User: The target is a DUF1048 domain-containing protein from Xanthobacter, possibly just one domain of it: MSSEMQERIARAIWESRNGKPAPDKYWAHQVKALRELADEFPEYPLGGDGVSDAFRDALAVMKAMREPTPEMEKTGDGFIDFGSDFTETWRAALDAEITLAEGGSRDRD
The starting design is an 86-residue minibinder: GLRDALEALFNAESPEERMDIAIDFARENLDDRDLADAFVSAIRRIFRIFSPKRAYGMVQVVLHYIDKGEGEEYLEPLEEKLDANQ

Computed backbone of the complex, before any changes:
């Protein structure tokens, strides 16, 4: 069984690699089958259409994200100091790095 | 059954052999002839469209759903995927 976050990231990785959104029913069927086959027949490596690879890579991404950057900490601490809830704080901390990665289109001022 | 087919797929020496194993499995394990023919067609499309490595993994899942008696429910999503990659 994988976590909800792992599946979310895996699907995003898979879609990025395939250039198209995953059809919901196809994705659900592949994930279910891969889990059941891995449990029942561990002796046969699963290839799939890149779904297993995406799950492995998603876990690596989650582990890499465990330690926040100084920019994430600074932003999150600011939200905590203003009494923001966890959701707002989480989004803000991630946005600090996402904006940098995307090259930001915000006004410089 | 499914274990023997998975072992055959794992031990196969070519993508063509893997395709034939999967086709034989569909014909042997689906009582509905129209459904079996649809899966035979889908399996040939898998090996035509995708690399040998991807096709191998895809047919493992096909065989899984056929073995569970859930082939009819799986066929439409599979065909949607194949159509998208054509």
């Amino acid at each position: 069984m994988s976590s909800e976050m792992q599946e979310r990231i895996a699907r995003a990785i898979w879609e990025s690699r395939n250039g198209k959104p995953a059809p919901d029913k196809y994705w659900a069927h592949q994930v279910k089958a891969l889990r059941e086959l891995a449990d029942e027949f561990p002796e046969y490596p699963l290839g799939g259409d890149g779904v297993s690879d995406a799950f492995r890579d998603a876990l690596a991404v989650m582990k890499a994200m465990r330690e926040p950057t100084p920019e994430m900490e600074k932003t999150g601490d600011g939200f905590i100091d203003f009494g923001s809830d966890f959701t707002e704080t989480w989004r803000a901390a991630l946005d600090a790095e996402i904006t940098l990665a995307e090259g930001g289109s915000r006004d410089r001022d | 059954g499914l274990r023997d087919a998975l072992e055959a797929l794992f031990n196969a020496e070519s993508p063509e052999e893997r395709m034939d194993i999967a086709i034989d499995f569909a014909r042997e394990n689906l009582d509905d002839r129209d459904l079996a023919d649809a899966f035979v067609s889908a399996i040939r499309r898998i090996f035509r469209i995708f690399s040998p490595k991807r096709a191998y993994g895809m047919v493992q899942v096909v065989l899984h759903y056929i073995d569970k008696g859930e082939g009819e429910e799986y066929l439409e999503p599979l065909e949607e995927k194949l159509d998208a990659n054509q």
How does it sit?

Expert: All structures and binding effects here are computed predictions, not experimental measurements. The binder's helix 1 lies against target Phe41, Tyr44 and Pro45. Helix 4 meets the target helix bearing His29, Ala33 and Glu36, along with the loop from Pro45 to Asp49. Helix 5 reaches target Trp14, Lys25 and Tyr26.

User: Binder Arg54, in helix 4, rests against target Asp49. What does p.Arg54Leu do?

Expert: The design ranks far lower than the start, and the model cannot place it reliably on the target. Leucine probably makes a poor neighbor for an acidic group that arginine's positive charge complements.

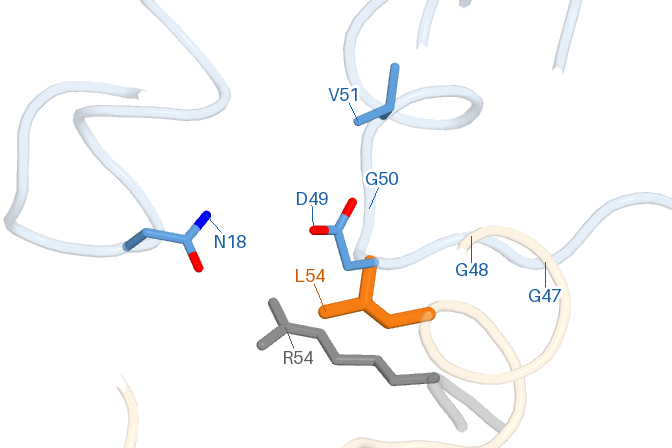
Binder p.Arg54Leu overlaid on the earlier pose near target Asn18 and Asp49, with the old side chain gray, the new one orange and target residues blue. Dashes in these pictures mark polar contacts in a single prediction; the discussion ignores those that don't recur across predictions.

User: What about p.Phe10Glu? Binder Phe10, in helix 1, lies against target Tyr44 and Pro45.

Expert: It scores far below the start, with no dependable binding arrangement. Tyrosine and proline rings offer a largely nonpolar surface, which likely suits phenylalanine better than a charge that needs water.

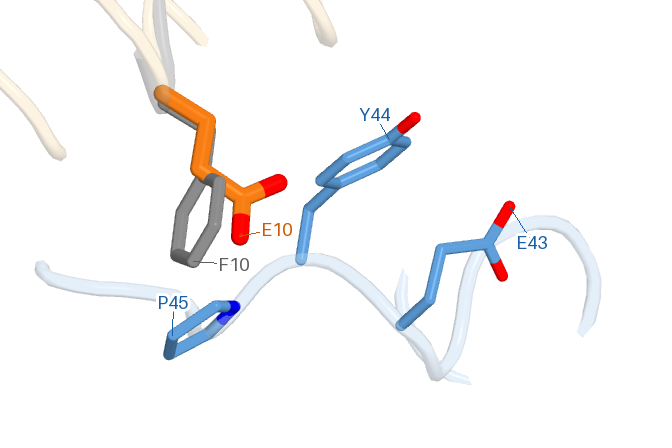
Binder p.Phe10Glu overlaid on the earlier pose beside target Tyr44 and Pro45.

User: Suppose p.Phe10Glu comes with p.Val61Glu. Binder Val61, in helix 4, touches target Gln30 and Ala33.

Expert: This also ranks far lower, and its placement is uncertain. Burying a charge against Ala33 could be costly, but p.Phe10Glu already has this effect alone, so little can be learned about position 61.

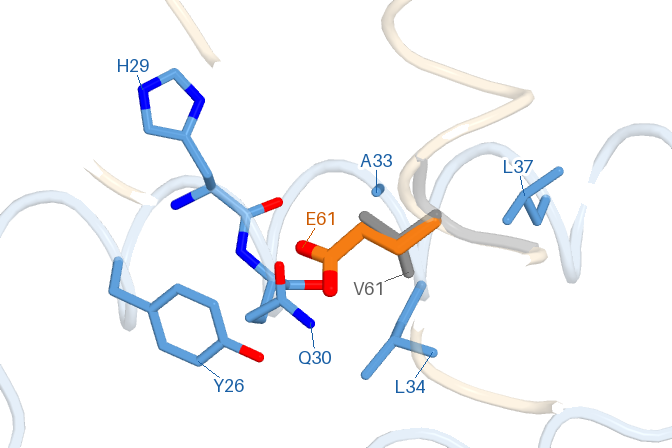
Binder p.Val61Glu overlaid on the earlier pose near target Gln30, Ala33 and Leu34.

User: And p.Arg3Leu with p.Val61Phe? Binder Arg3, in helix 1, touches target Phe41 and forms a salt bridge with Glu43, while Val61 sits by Gln30 and Ala33.

Expert: The pair is expected to hurt greatly, and no trustworthy complex emerges. Leucine cannot make the salt bridge, and phenylalanine may crowd the space valine fills. Either could be responsible.

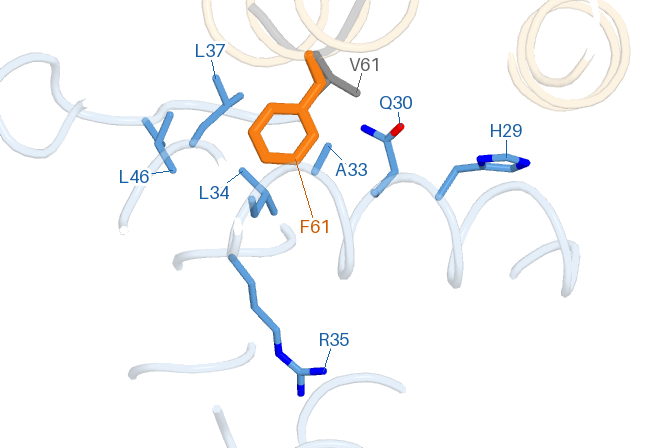
Binder p.Val61Phe overlaid on the earlier pose near target Ala33, Leu34 and Leu37.

User: Binder Lys53, in helix 4, only grazes target Gly48. How does p.Lys53Leu fare?

Expert: It falls far below the start, without a clear docking position. Such a faint original contact does not explain the size of the drop.

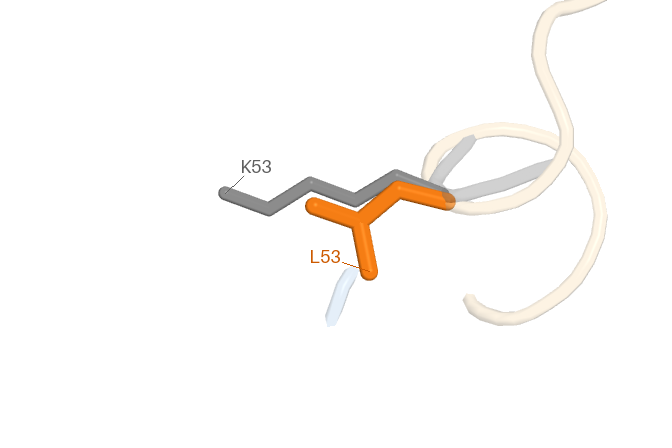
Binder p.Lys53Leu overlaid on the earlier pose, with no target residue near enough to draw.

User: What of p.Arg3Phe with p.Tyr65Trp? Arg3 meets target Phe41 and Glu43. Binder Tyr65, in helix 4, touches target His29 and Ala33 and hydrogen bonds to the His29 backbone.

Expert: The design ranks far lower, and the model is unsure where it sits. Both Arg3's charge and Tyr65's hydroxyl disappear, so larger rings may come at the cost of polar contacts. The two effects cannot be separated.

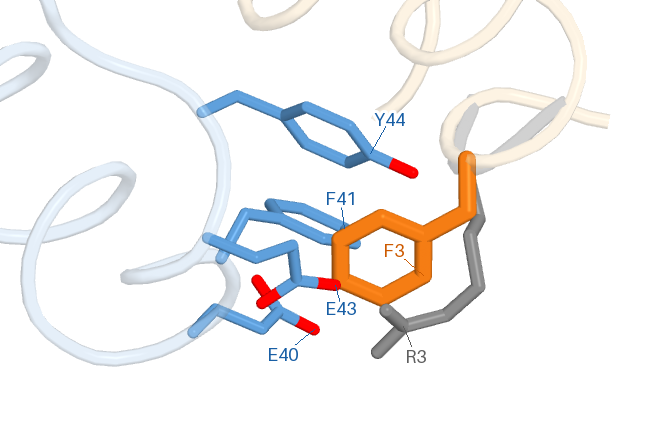
Binder p.Arg3Phe overlaid on the earlier pose near target Phe41 and Glu43.

User: Take p.Phe10Ile with p.His64Asn. Phe10 covers target Tyr44 and Pro45. Binder His64, in helix 4, lies against target Ala33, Glu36 and Leu37, hydrogen bonding to Glu36.

Expert: Together they score far below the start and yield no reliable complex. Each replaces a flat ring with a smaller side chain, plausibly loosening the fit, though neither is tested alone.

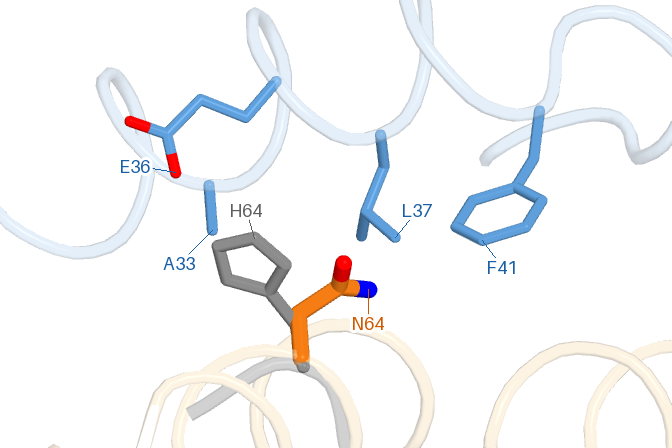
Binder p.His64Asn overlaid on the earlier pose near target Ala33, Glu36 and Leu37.

User: What does p.Arg3Ala do by itself, given Arg3's contacts with target Phe41 and Glu43?

Expert: It is expected to hurt badly, leaving the binder's position unresolved. This isolates Arg3 and suggests that its reach and charge matter. Alanine, leucine and phenylalanine all lack the means to pair with Glu43.

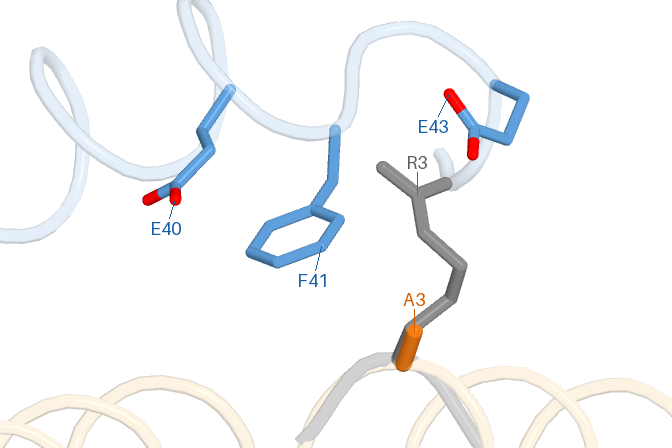
Binder p.Arg3Ala overlaid on the earlier pose near target Glu40, Phe41 and Glu43.

User: And p.Phe10Asp, at the binder position facing target Tyr44 and Pro45?

Expert: That ranks far lower, with no convincing placement. As with glutamate, the likely problem is an acid standing where a ring covered nonpolar surface.

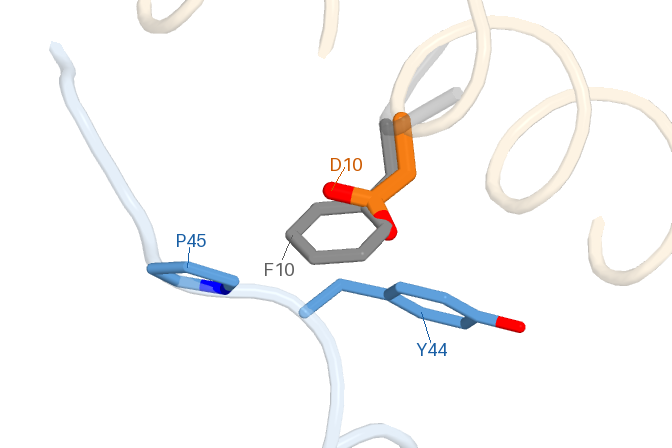
Binder p.Phe10Asp overlaid on the earlier pose beside target Tyr44 and Pro45.

User: Binder Glu80, in helix 5, touches target Pro23. What happens with p.Glu80Gln?

Expert: It scores far below the start, and the predicted arrangement becomes unreliable. The contacts do not account for this. Such a drop from a mild change hints that the starting prediction is easily upset, so the chemical explanations for similar drops deserve caution.

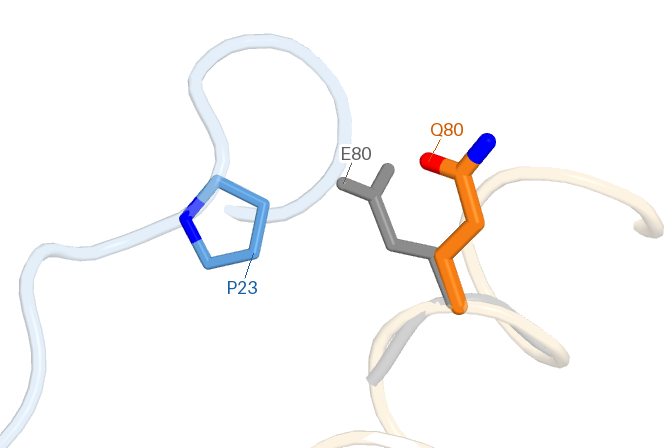
Binder p.Glu80Gln overlaid on the earlier pose beside target Pro23.

User: How about p.Gln60Phe? Binder Gln60, in helix 4, touches target Leu46 and hydrogen bonds to the backbone of Pro45 and Gly47.

Expert: It ranks about level with the start, which remains the best design so far. Phenylalanine keeps the Leu46 contact but loses the hydrogen bonds. Its greater nonpolar surface may make up the difference.

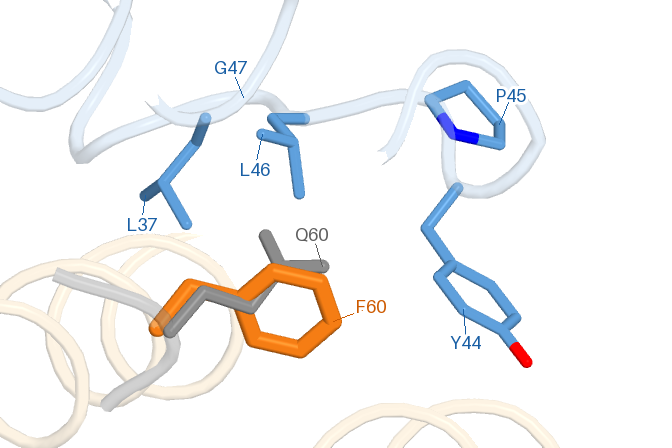
Binder p.Gln60Phe beside target Pro45, Leu46 and Gly47.

User: Consider p.Glu7Gln with p.Pro77Thr. Binder Glu7, in helix 1, touches target Tyr44, and Pro77, in helix 5, touches target Lys25 and Tyr26.

Expert: This ranks higher and becomes the best design so far, so both changes carry forward. Gln7 stays against Tyr44. Thr77 keeps proline's neighbors and adds contact with target His29, including a hydrogen bond. Elsewhere, binder Lys53 gains a salt bridge with target Asp53, binder Lys68 no longer sits close to the like-charged target Lys32, and binder Glu80 leaves Pro23.

Threonine offers a hydroxyl and may suit a helix better than proline, while glutamine removes a negative charge near an acidic stretch of the target. Neither change can take sole credit.

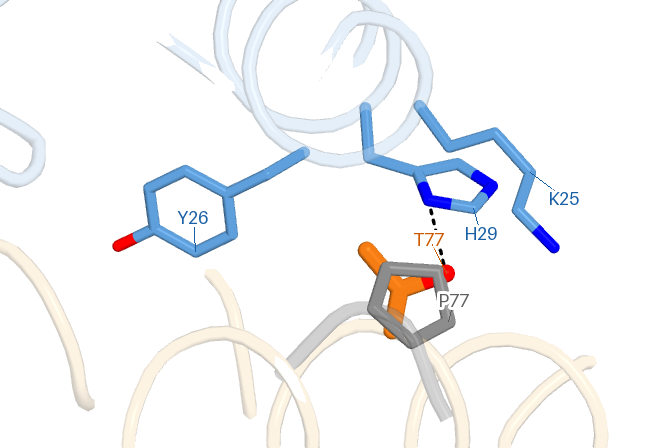
Binder p.Pro77Thr beside target Lys25, Tyr26 and His29.

User: On that design, what does p.Lys81His do? Binder Lys81, in helix 5, lies against target Trp14 and Tyr26 and forms a salt bridge with Asp49.

Expert: The modelled interaction gets stronger, and the change is kept in the best design so far. His81 still touches both aromatic residues and hydrogen bonds to Tyr26 and Asp49. Binder Asn85 also gains a hydrogen bond to target Lys20. A compact polar ring seems to suit this mixed aromatic and acidic site well enough to outweigh the lost salt bridge.

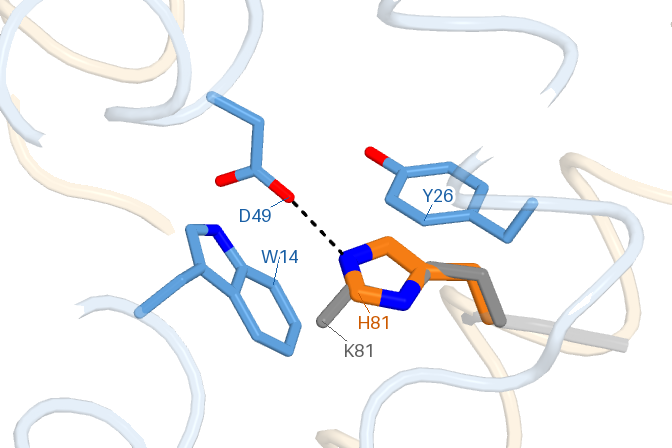
Binder p.Lys81His among target Trp14, Tyr26 and Asp49.

User: What about p.Phe50Ile with p.Tyr65Leu? Binder Phe50, in a loop, just brushes target Asp49. Tyr65 touches target His29 and Ala33 and bonds to the His29 backbone.

Expert: The design scores far below the best design so far. Ile50 has no consistent target contact, and Leu65 retains only Ala33. Binder Lys53 loses its salt bridge, and Arg54 loses the hydrogen bond to target Asn18 and salt bridge with Asp49 that it has in the best design so far. New contacts of binder Arg54 with target Gly48 and binder Val61 with target Leu34 apparently do not compensate. The interface seems to shift, and either change could cause that.

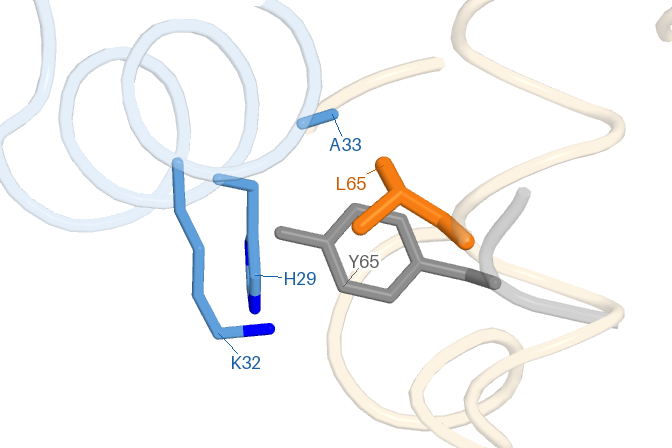
Binder p.Tyr65Leu near target His29, Lys32 and Ala33.

User: And p.Arg54Met with p.His81Trp? Arg54 bonds to target Asn18 and Asp49, while His81 touches Trp14 and Tyr26 and bonds to Tyr26 and Asp49.

Expert: The modelled interaction gets weaker, so neither is kept. Met54 merely rests against Asp49. Trp81 spreads across target Trp14, Lys20, Pro23 and Tyr26 but makes no hydrogen bonds to them. Asp49 loses polar partners at both positions, a plausible cost that cannot be divided between the changes.

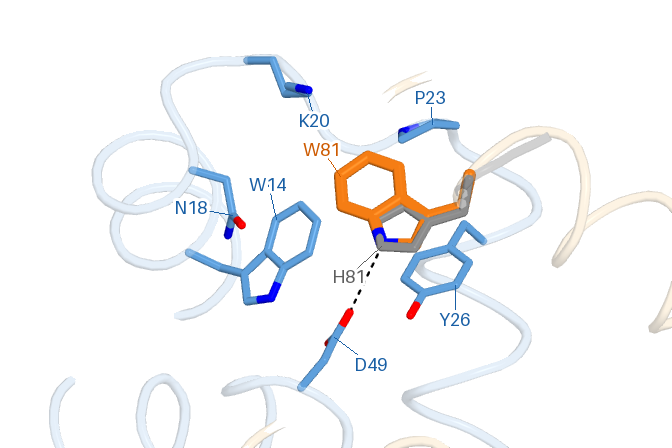
Binder p.His81Trp near target Trp14, Lys20, Pro23 and Tyr26.

User: What does p.Arg54Lys do, starting from those same Arg54 bonds to target Asn18 and Asp49?

Expert: It scores about the same as the best design so far, which keeps arginine. Lys54 lies against Asp49 and preserves both the salt bridge and the Asn18 hydrogen bond. Alongside the leucine and methionine designs, this suggests that a long, positive side chain is what counts.

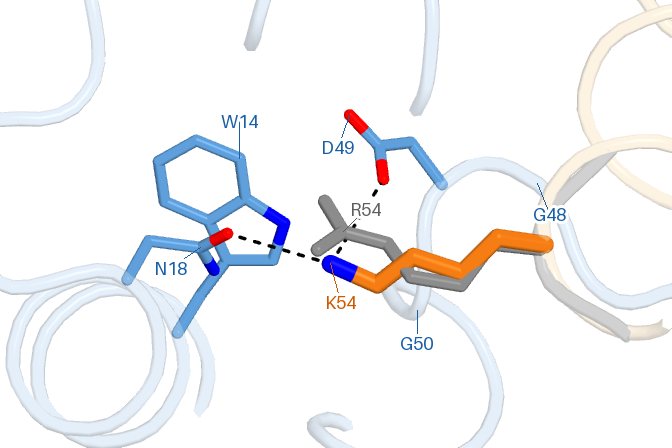
Binder p.Arg54Lys near target Asn18 and Asp49.

User: Binder Leu6, in helix 1, touches target Phe41 and Tyr44. What about p.Leu6Ile?

Expert: The ranking is essentially unchanged, and leucine stays. Ile6 meets the same rings, so this spot appears to accept either hydrophobic shape.

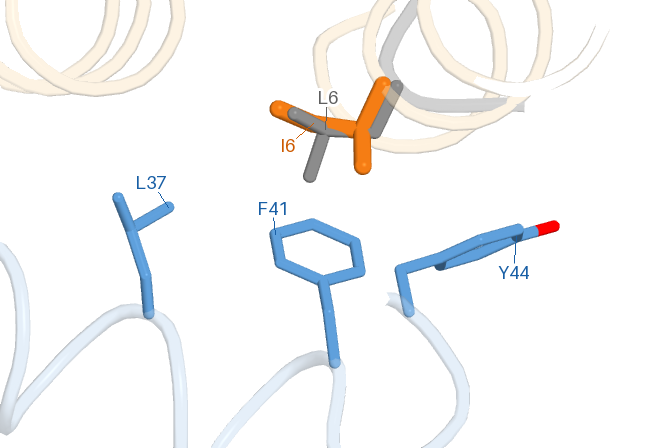
Binder p.Leu6Ile near target Leu37, Phe41 and Tyr44.

User: Which design is best overall?

Expert: The one carrying p.Glu7Gln, p.Pro77Thr and p.Lys81His. It ranks far higher than the start, and its interface is confidently predicted, with binder Gln7 also hydrogen bonding to target Tyr44. Its sequence is: GLRDALQALFNAESPEERMDIAIDFARENLDDRDLADAFVSAIRRIFRIFSPKRAYGMVQVVLHYIDKGEGEEYLETLEEHLDANQ

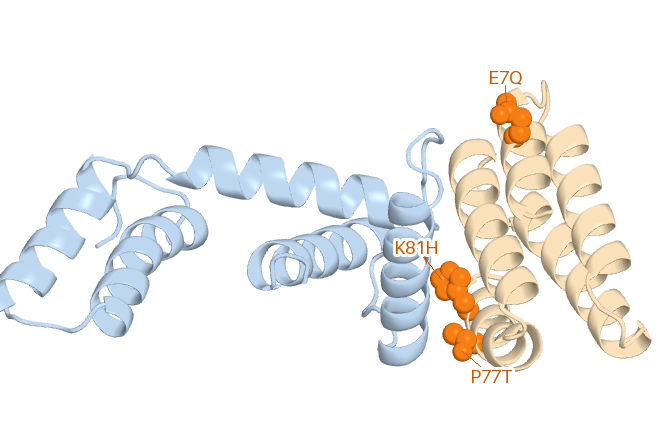
The whole final complex, with the target pale blue, the binder pale orange and the side chains that differ from the start as orange spheres.

User: What does this target want from a binder?

Expert: The predictions favor nonpolar cover for target Phe41, Tyr44 and Pro45, from binder Phe10 and either leucine or isoleucine at position 6. They favor positive side chains facing the target's acids: binder Arg3 for Glu43, arginine or lysine at 54 for Asp49, and probably Lys53 for target Asp53. At binder position 81, histidine is preferred to lysine against target Trp14, Tyr26 and Asp49.

Binder Gln7 and Thr77 are favored as a pair, and position 60 accepts glutamine or phenylalanine. Binder Val61, His64 and Tyr65 hold the center around target Ala33 and look worth keeping, though they are only changed in combinations. The predictions argue against acids at binder position 10, against removing the positive charge at 3 or 54, and against giving up polar contacts around target Asp49 for nonpolar bulk.